The target is a copper-binding protein from Azospira inquinata.

Target sequence: MSPIPIAGQGTVPAESEAPAIPALIRKVDIAKARVMLTHAPVPSLHMSAMTMYFPVKDPAQLQGLKPGMKVQVVFSEREGRVEVAGIRAEE

Starting nanobody, numbered sequentially along the chain: QVQLVESGGGLVQPGRSLRLSCAASGYVIRLFTLAWYRQAPGKQRELVASISVGGSTNYADSVKGRFTISRDNGKNTVYLQMNSLKPEDTAVYYCNVEGSIYWGQGTQVTVSS

Here is the predicted structure of the unmutated complex.
Amino acid sequence: MSPIPIAGQGTVPAESEAPAIPALIRKVDIAKARVMLTHAPVPSLHMSAMTMYFPVKDPAQLQGLKPGMKVQVVFSEREGRVEVAGIRAEE
Amino acid sequence: QVQLVESGGGLVQPGRSLRLSCAASGYVIRLFTLAWYRQAPGKQRELVASISVGGSTNYADSVKGRFTISRDNGKNTVYLQMNSLKPEDTAVYYCNVEGSIYWGQGTQVTVSS
Repeated sequence: MSPIPIAGQGTVPAESEAPAIPALIRKVDIAKARVMLTHAPVPSLHMSAMTMYFPVKDPAQLQGLKPGMKVQVVFSEREGRVEVAGIRAEE
Repeated sequence: QVQLVESGGGLVQPGRSLRLSCAASGYVIRLFTLAWYRQAPGKQRELVASISVGGSTNYADSVKGRFTISRDNGKNTVYLQMNSLKPEDTAVYYCNVEGSIYWGQGTQVTVSS
């Protein structure tokens, strides 16, 4: 329902969540906290569909992920570099 | 589509200079570490130089003081300035973005009398 439009009260603007991007896991590197993804284009970061390793913000998110799984990924930019902010398997 | 195009190689005499370029498309290089590698016939590809997102550089010992890596994020291009070239620098030179699977065709550098 439409909010009372108070900044910070569960309303409001659209916004701040980057969209989830479909991807296929190619490799998981737990030791280095990174995952190789073949991902759909990421317009907000001006990235074409591509395959490369990305660091993962929270390494616990890699638990249970395996090559061949289809996932939904949220990318973010932190300190000038791209990372996986969230990743979950599709069912 | 991701593409890397190296250029600027050639045949030169020892002691001369060359400047290599690598134009990237399909992603914005400012967000990634970039590197130059080289591969001589019959040898494994070796790292020559890298430049981080923050601008820190690293060089193979064999090229320190002679080669300089740089980047122009506005042109989406990485460079390798190669001075005081020696015959042992003869190789195909490739650029690569750290962690990616993409390689270009490379550019040949031949240093010979």

All structures and binding outcomes here are computer predictions, not laboratory measurements.

## Round 1

In the binder's CDR3 loop, S100 grazes target T51 and M52, while Y102 rests against target M50 and T51 and hydrogen-bonds to the T51 backbone. What does S100N/Y102A do?

Result: Computed binding goes far down from the starting design, and the variant cannot be placed reliably on the target. Alanine lacks both the ring and the hydroxyl of tyrosine, a likely cost, though S100N may contribute.

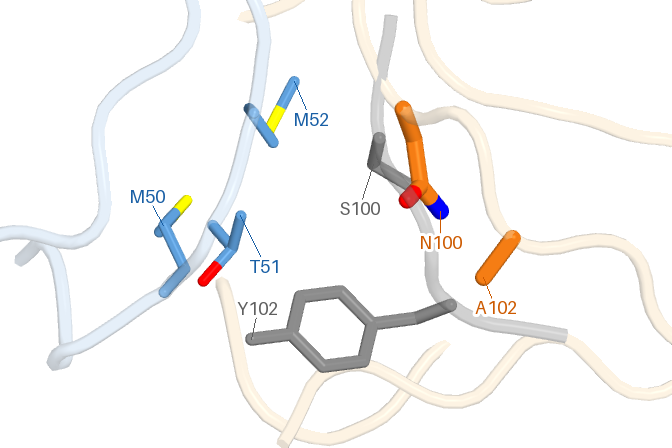
S100N and Y102A beside target M50, T51 and M52, with old side chains gray, new ones orange and target residues blue. Only one of the repeated predictions is pictured each time, with dashes for its possible hydrogen bonds; the discussion ignores those that don't recur across predictions.

## Round 2

In CDR1, the backbone of G26 hydrogen-bonds with target S48, and F32 lies against target M52 and V82. How does G26L/F32M fare?

Result: The variant is predicted to bind much more weakly, with no dependable binding geometry. Leucine may restrict a backbone shape that glycine allows, and flexible methionine may fill the hydrophobic site less well than a ring.

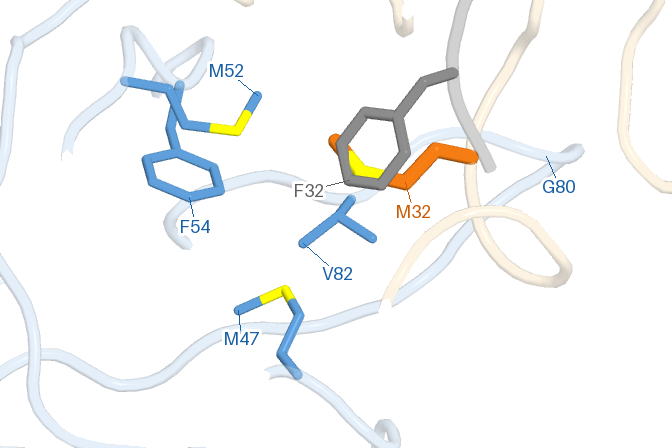
F32M among target M47, M52, F54 and V82.

## Round 3

Binder L31 sits against target E77 and V82. What follows from G26D/L31G, which also replaces the glycine bonded to target S48?

Result: Predicted affinity falls, and the new contacts are uncertain. Glycine at 31 leaves no side chain to cover the target's valine, which could explain the loss, as could a less adaptable backbone at 26.

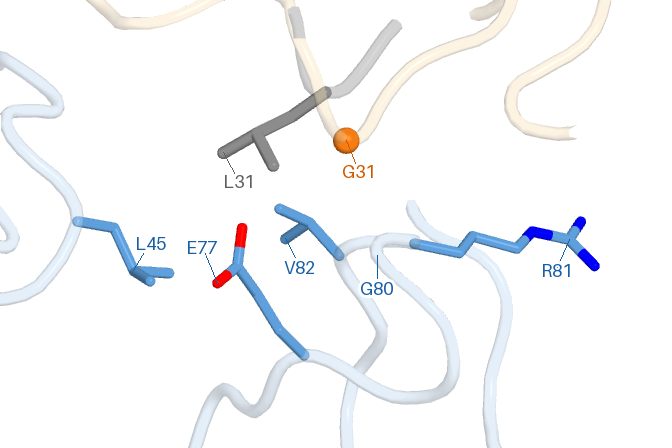
L31G near target L45, E77, R81 and V82.

## Round 4

L31P/Y102N replaces the leucine on target E77 and V82 and the tyrosine on target M50 and T51. Which way does the prediction move?

Result: The pair is expected to hurt badly, and no trustworthy complex emerges. Proline may distort CDR1, while asparagine is probably too short and polar to cover the target's methionine as tyrosine does.

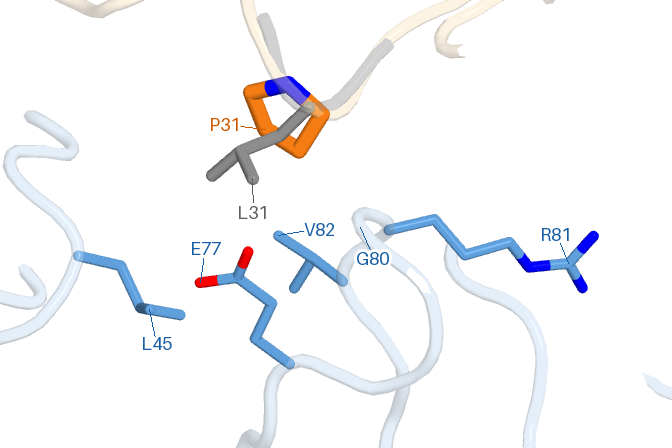
L31P laid onto the earlier design's pose, near target E77, R81 and V82.

## Round 5

Binder V28 touches target H46, and binder S100 lies just within reach of target T51 and M52. What is the effect of V28I/S100D?

Result: Computed binding goes down sharply, leaving the binder's placement unresolved. Isoleucine adds only one carbon, so a negative charge near the target's nonpolar M52 is the more natural suspect, but the two effects are not separated.

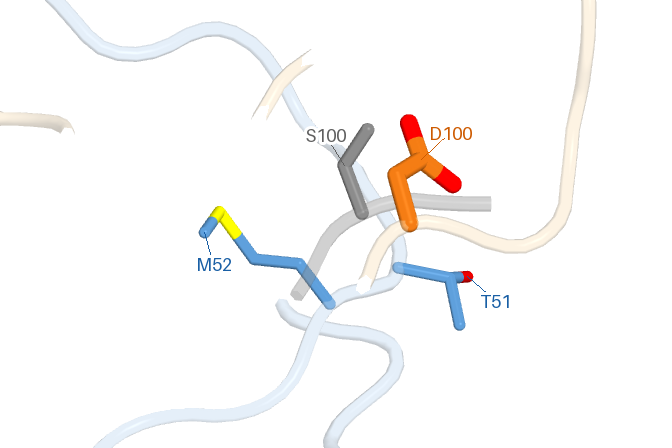
S100D overlaid on the earlier design's pose, beside target T51 and M52.

## Round 6

In CDR2, V53 meets target G80, and G54 has no lasting contact with the target. What happens with V53W/G54R?

Result: Predicted affinity rises, and this becomes the best design so far, with both replacements carried forward. W53 lies over target G80 and R81 and hydrogen-bonds to the backbone of target E79, whose side chain forms a salt bridge with binder R54. Binder L31 also reaches target R81. A broad ring and a complementary charge plausibly improve the hold on this target loop together.

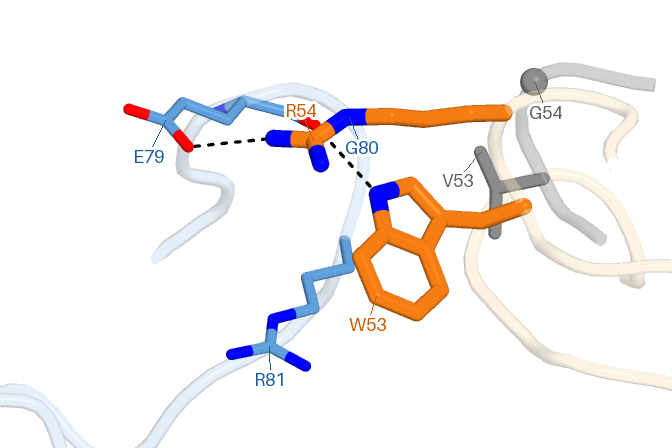
V53W and G54R with target E79, G80 and R81.

## Round 7

Binder R30 now only brushes target E77 and G80, while Y102 keeps its packing and hydrogen bond at target M50 and T51. How does R30V/Y102K compare?

Result: It is predicted to bind far worse than the round 6 design, and its orientation is unclear. Lysine offers no flat face to the target's methionine, and valine gives up a positive charge near target E77. Either could matter.

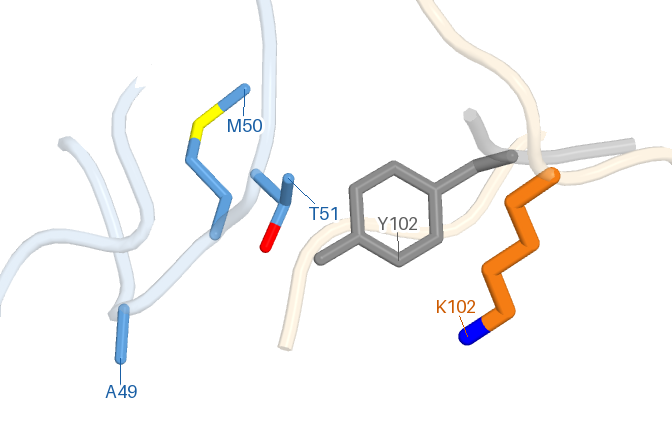
Y102K superimposed on the earlier design's pose, near target A49, M50 and T51.

## Round 8

Binder W53 contacts target E79, G80 and R81, and binder G99 shares a backbone hydrogen bond with target Y53. What comes of W53V/G99Y?

Result: Predicted affinity falls steeply, with no reliable structure to inspect. Returning to valine presumably gives up the tryptophan's contacts, and a bulky residue at 99 may disturb the pairing with the target strand.

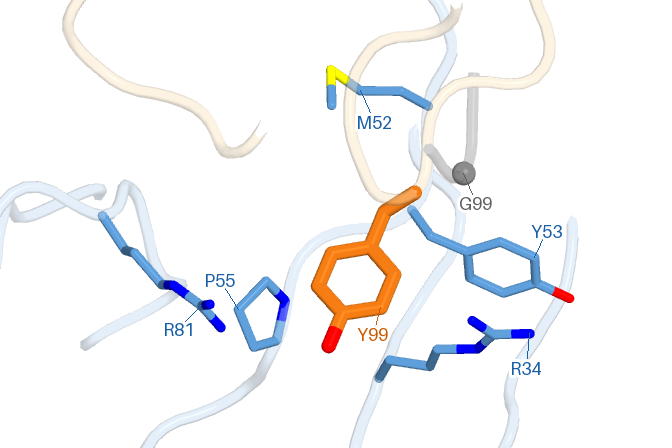
G99Y near target R34, M52, Y53 and P55.

## Round 9

Binder R54 forms a salt bridge with target E79, and I101 leans on target M36 and T51. Does R54H/I101N change the prediction?

Result: Computed binding goes down a long way. H54 touches target E79 and hydrogen-bonds to its backbone, but the salt bridge is gone, and N101 finds no steady partner. Binder Y27, L31 and F32 also lose contact with target M50, R81 and V82, respectively, suggesting a loosening across the interface.

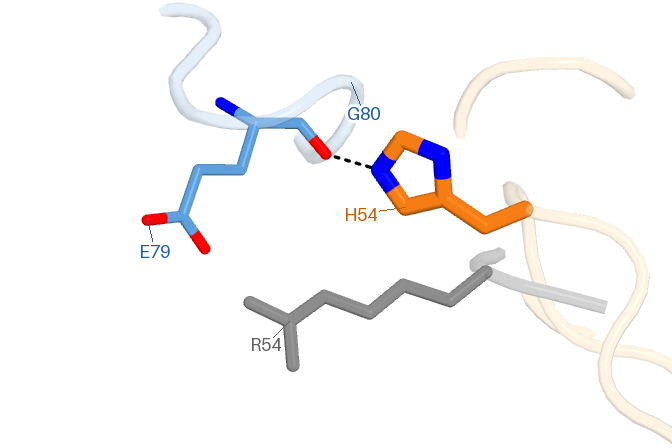
R54H beside target E79 and G80.

## Round 10

G26F/R54D alters the glycine bonded to target S48 and the arginine paired with target E79. What should be expected?

Result: Much weaker binding is predicted, and the variant has no well-defined position on the target. Aspartate would probably repel target E79, and phenylalanine may not suit the close backbone approach at 26.

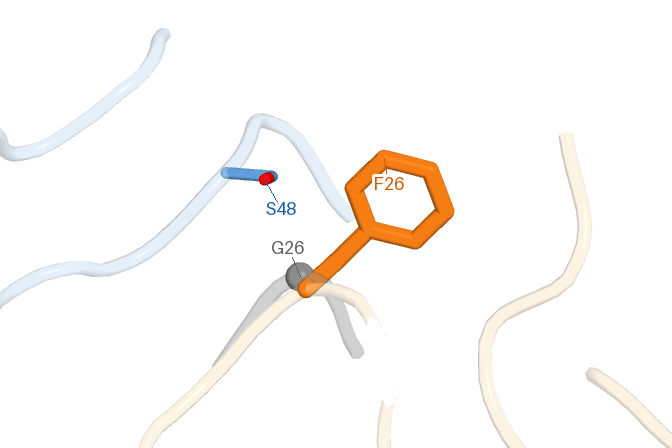
G26F next to target S48.

## Round 11

Binder Y27 rests on target M50, and the G99 backbone pairs with target Y53. How does Y27W/G99Q turn out?

Result: These replacements are expected to hurt greatly, and the modelled complex is too uncertain to read. As in round 8, losing glycine at 99 may strain the backbone, though the larger ring at 27 could also fit poorly.

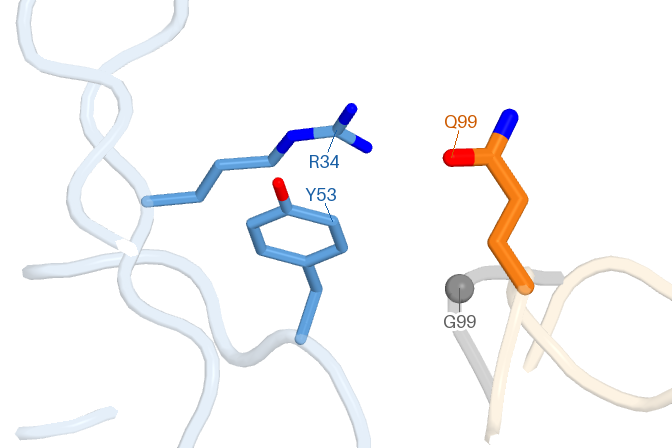
G99Q with target R34 and Y53.

## Round 12

Binder I101 touches target M36 and T51, and Y102 covers target M50 and T51 while bonding to the latter's backbone. What does I101T/Y102F do?

Result: Predicted affinity falls. T101 still touches target M36 and gains hydrogen bonds to the target T51 backbone, but F102 has no sustained contact. This suggests that the tyrosine hydroxyl holds its ring in place.

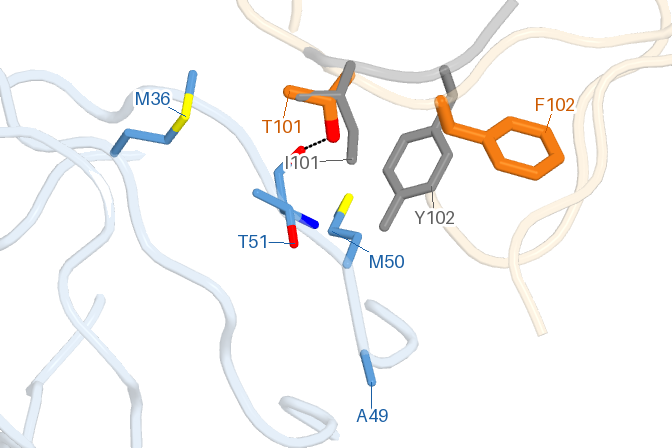
I101T and Y102F beside target M36, A49, M50 and T51.

## Round 13

Binder L31 contacts target E77, R81 and V82, and G99 bonds to the backbone of target Y53. Where does L31H/G99Y lead?

Result: The design is predicted to bind far worse, despite new contacts. H31 hydrogen-bonds to target E77 and the G80 backbone while touching V82, and binder F32 reaches target M47. Y99 lies against target R34 and Y53 but lacks the backbone hydrogen bond, which may be worth more than these additions.

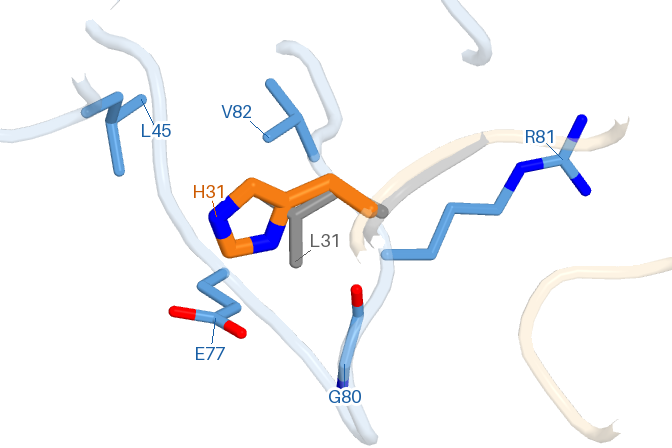
L31H among target E77, G80, R81 and V82.

## Round 14

Binder G99 pairs with target Y53, and its neighbor S100 now sits against target M52. What is predicted for G99R/S100T?

Result: Computed binding goes down heavily, and no convincing arrangement is found. Losing glycine's flexibility while adding a branched side chain next door may keep CDR3 from lying along the target strand.

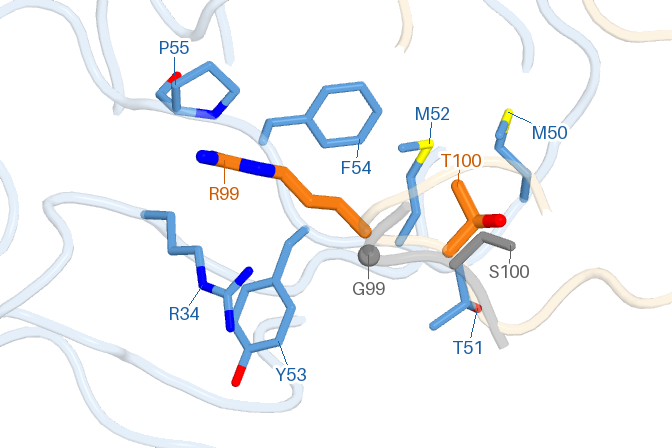
G99R and S100T laid onto the earlier design's pose, near target R34, T51, M52 and Y53.

## Round 15

Binder R30 lightly contacts target E77 and G80, while F32 presses on target M52 and V82. How does R30K/F32Y fare?

Result: The variant is predicted to bind more weakly. Y32 keeps both partners, and K30 only skims target G80. The contacts change too little to explain the loss, although a hydroxyl may be unwelcome in such hydrophobic surroundings.

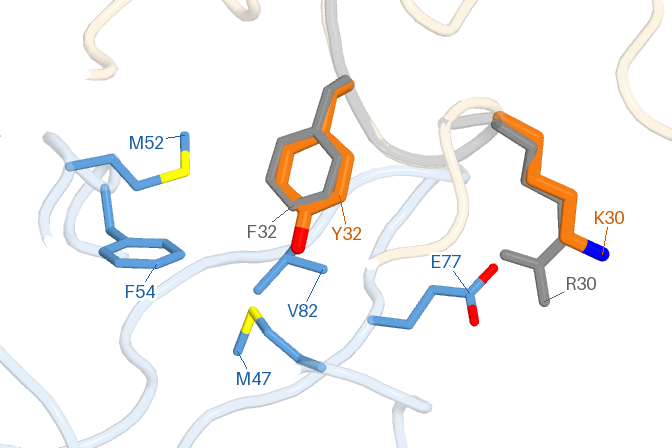
R30K and F32Y with target M47, M52, F54, E77 and V82.

## Round 16

Binder Y27 lies on target M50, and I101 on target M36 and T51. What is the effect of Y27F/I101T?

Result: Computed binding goes up, and both replacements enter the best design so far. F27 makes only glancing contact with target H46 and M50, as does T101 with target T51. Elsewhere, binder L31 gains target G80 and binder F32 gains target M47. The replaced residues' own contacts do not explain the gain, but CDR1 may settle better without the hydroxyl at 27.

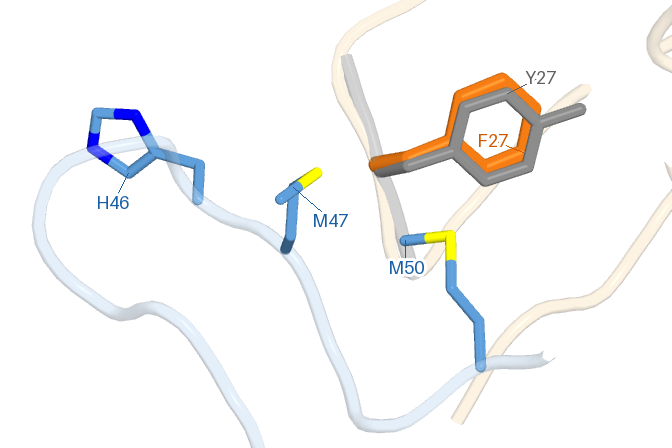
Y27F near target H46, M47 and M50.

## Round 17

Binder L31 now touches target E77, G80, R81 and V82, while W53 covers target G80 and R81 and bonds to the E79 backbone. What happens with L31M/W53L?

Result: Predicted affinity is about the same, so the round 16 design stays. M31 trades target R81 for L45, L53 keeps the packing without the hydrogen bond, and binder F32 loses target M47. Both positions may accept other sizable hydrophobic residues, unless opposing effects cancel.

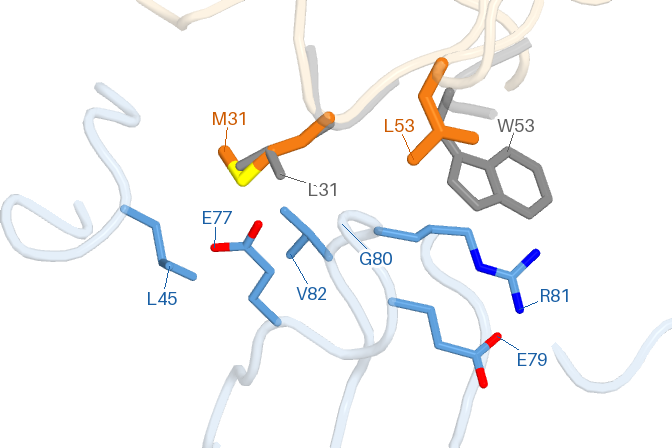
L31M and W53L with target L45, E77, E79, G80, R81 and V82.

## Round 18

Binder V28 sits against target H46, and T101 makes faint contact with target T51. How does V28R/T101I compare?

Result: It is predicted to bind more tightly and becomes the best design so far. R28 keeps the contact with target H46, and the restored I101 rests on target T51 and shares a backbone hydrogen bond with it. Binder F27 settles onto target M50, while L31 leaves target G80. Firmer strand pairing may contribute, as may arginine's long side chain against the histidine.

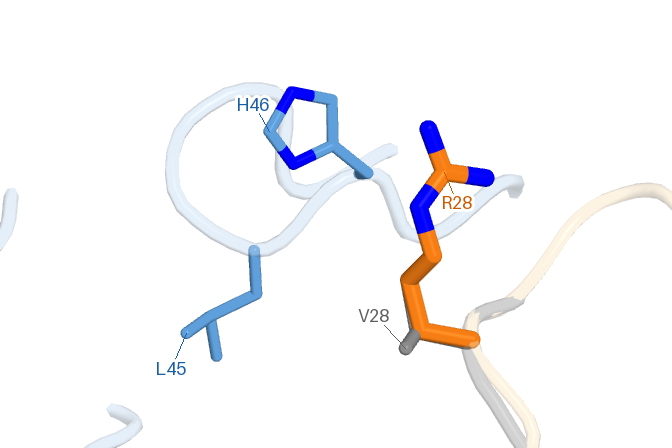
V28R beside target L45 and H46.

## Round 19

Binder F27 contacts target M50, and I101 has both packing and a backbone hydrogen bond with target T51. What does F27Y/I101L do?

Result: Predicted affinity falls sharply, and neither replacement is kept. Y27 still meets target M50, but L101 touches target M36 instead of T51 and loses the backbone bond. Leucine branches farther from the backbone than isoleucine or threonine and may support this local fit less well. The returning hydroxyl at 27 could share the blame.

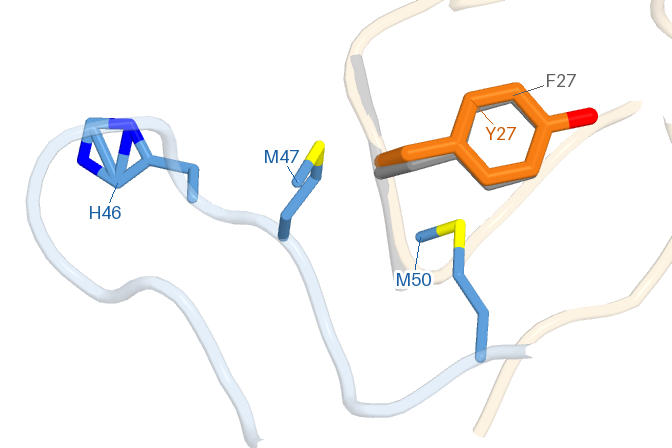
F27Y near target H46, M47 and M50.

## The final design

The best design overall comes from round 18 and carries Y27F/V28R/V53W/G54R. It is predicted to bind far better than the starting nanobody, and its interface is modelled with confidence.

Final sequence: QVQLVESGGGLVQPGRSLRLSCAASGFRIRLFTLAWYRQAPGKQRELVASISWRGSTNYADSVKGRFTISRDNGKNTVYLQMNSLKPEDTAVYYCNVEGSIYWGQGTQVTVSS

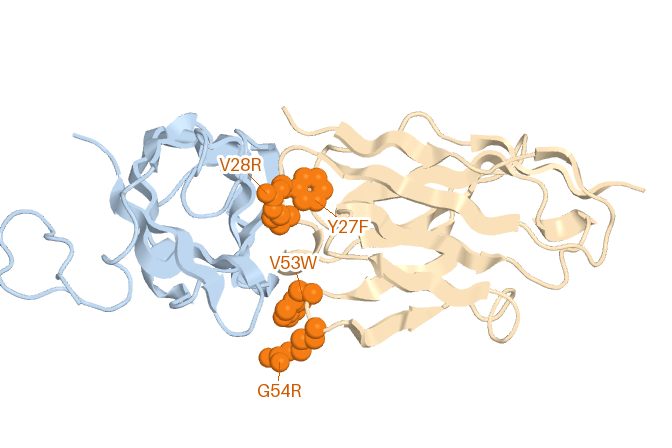
The final complex, with the target pale blue, the binder pale orange and side chains that differ from the start as orange spheres.

## What this target wants

The predictions favor a binder that pairs with the target's backbone and covers its methionine-rich surface. Because replacements come in pairs, each preference at a single position is an inference.

Binder G26, G99 and I101 make backbone hydrogen bonds with target S48, Y53 and T51, respectively. The favored pattern is glycine at 26 and 99, serine at 100, and isoleucine at 101, where threonine also appears workable.

Aromatic rings cover the hydrophobic surface: binder F27 on target M50, binder F32 among target M47, M52, F54 and V82, and binder Y102 on target M50 and T51. Phenylalanine is favored at 27 and 32, whereas 102 appears to need tyrosine's hydroxyl.

Around the target's E77 to V82 segment, the predictions favor sizable hydrophobic side chains at binder 31 and 53, with arginines at 30 and 54 to pair with target E77 and E79. Arginine also suits binder 28, against target H46.

Computed binding goes down in every variant that replaces binder G26, R30, F32, R54, G99, S100 or Y102, so those changes are best avoided. The same holds for glycine, proline or histidine at 31, and for asparagine or leucine at 101.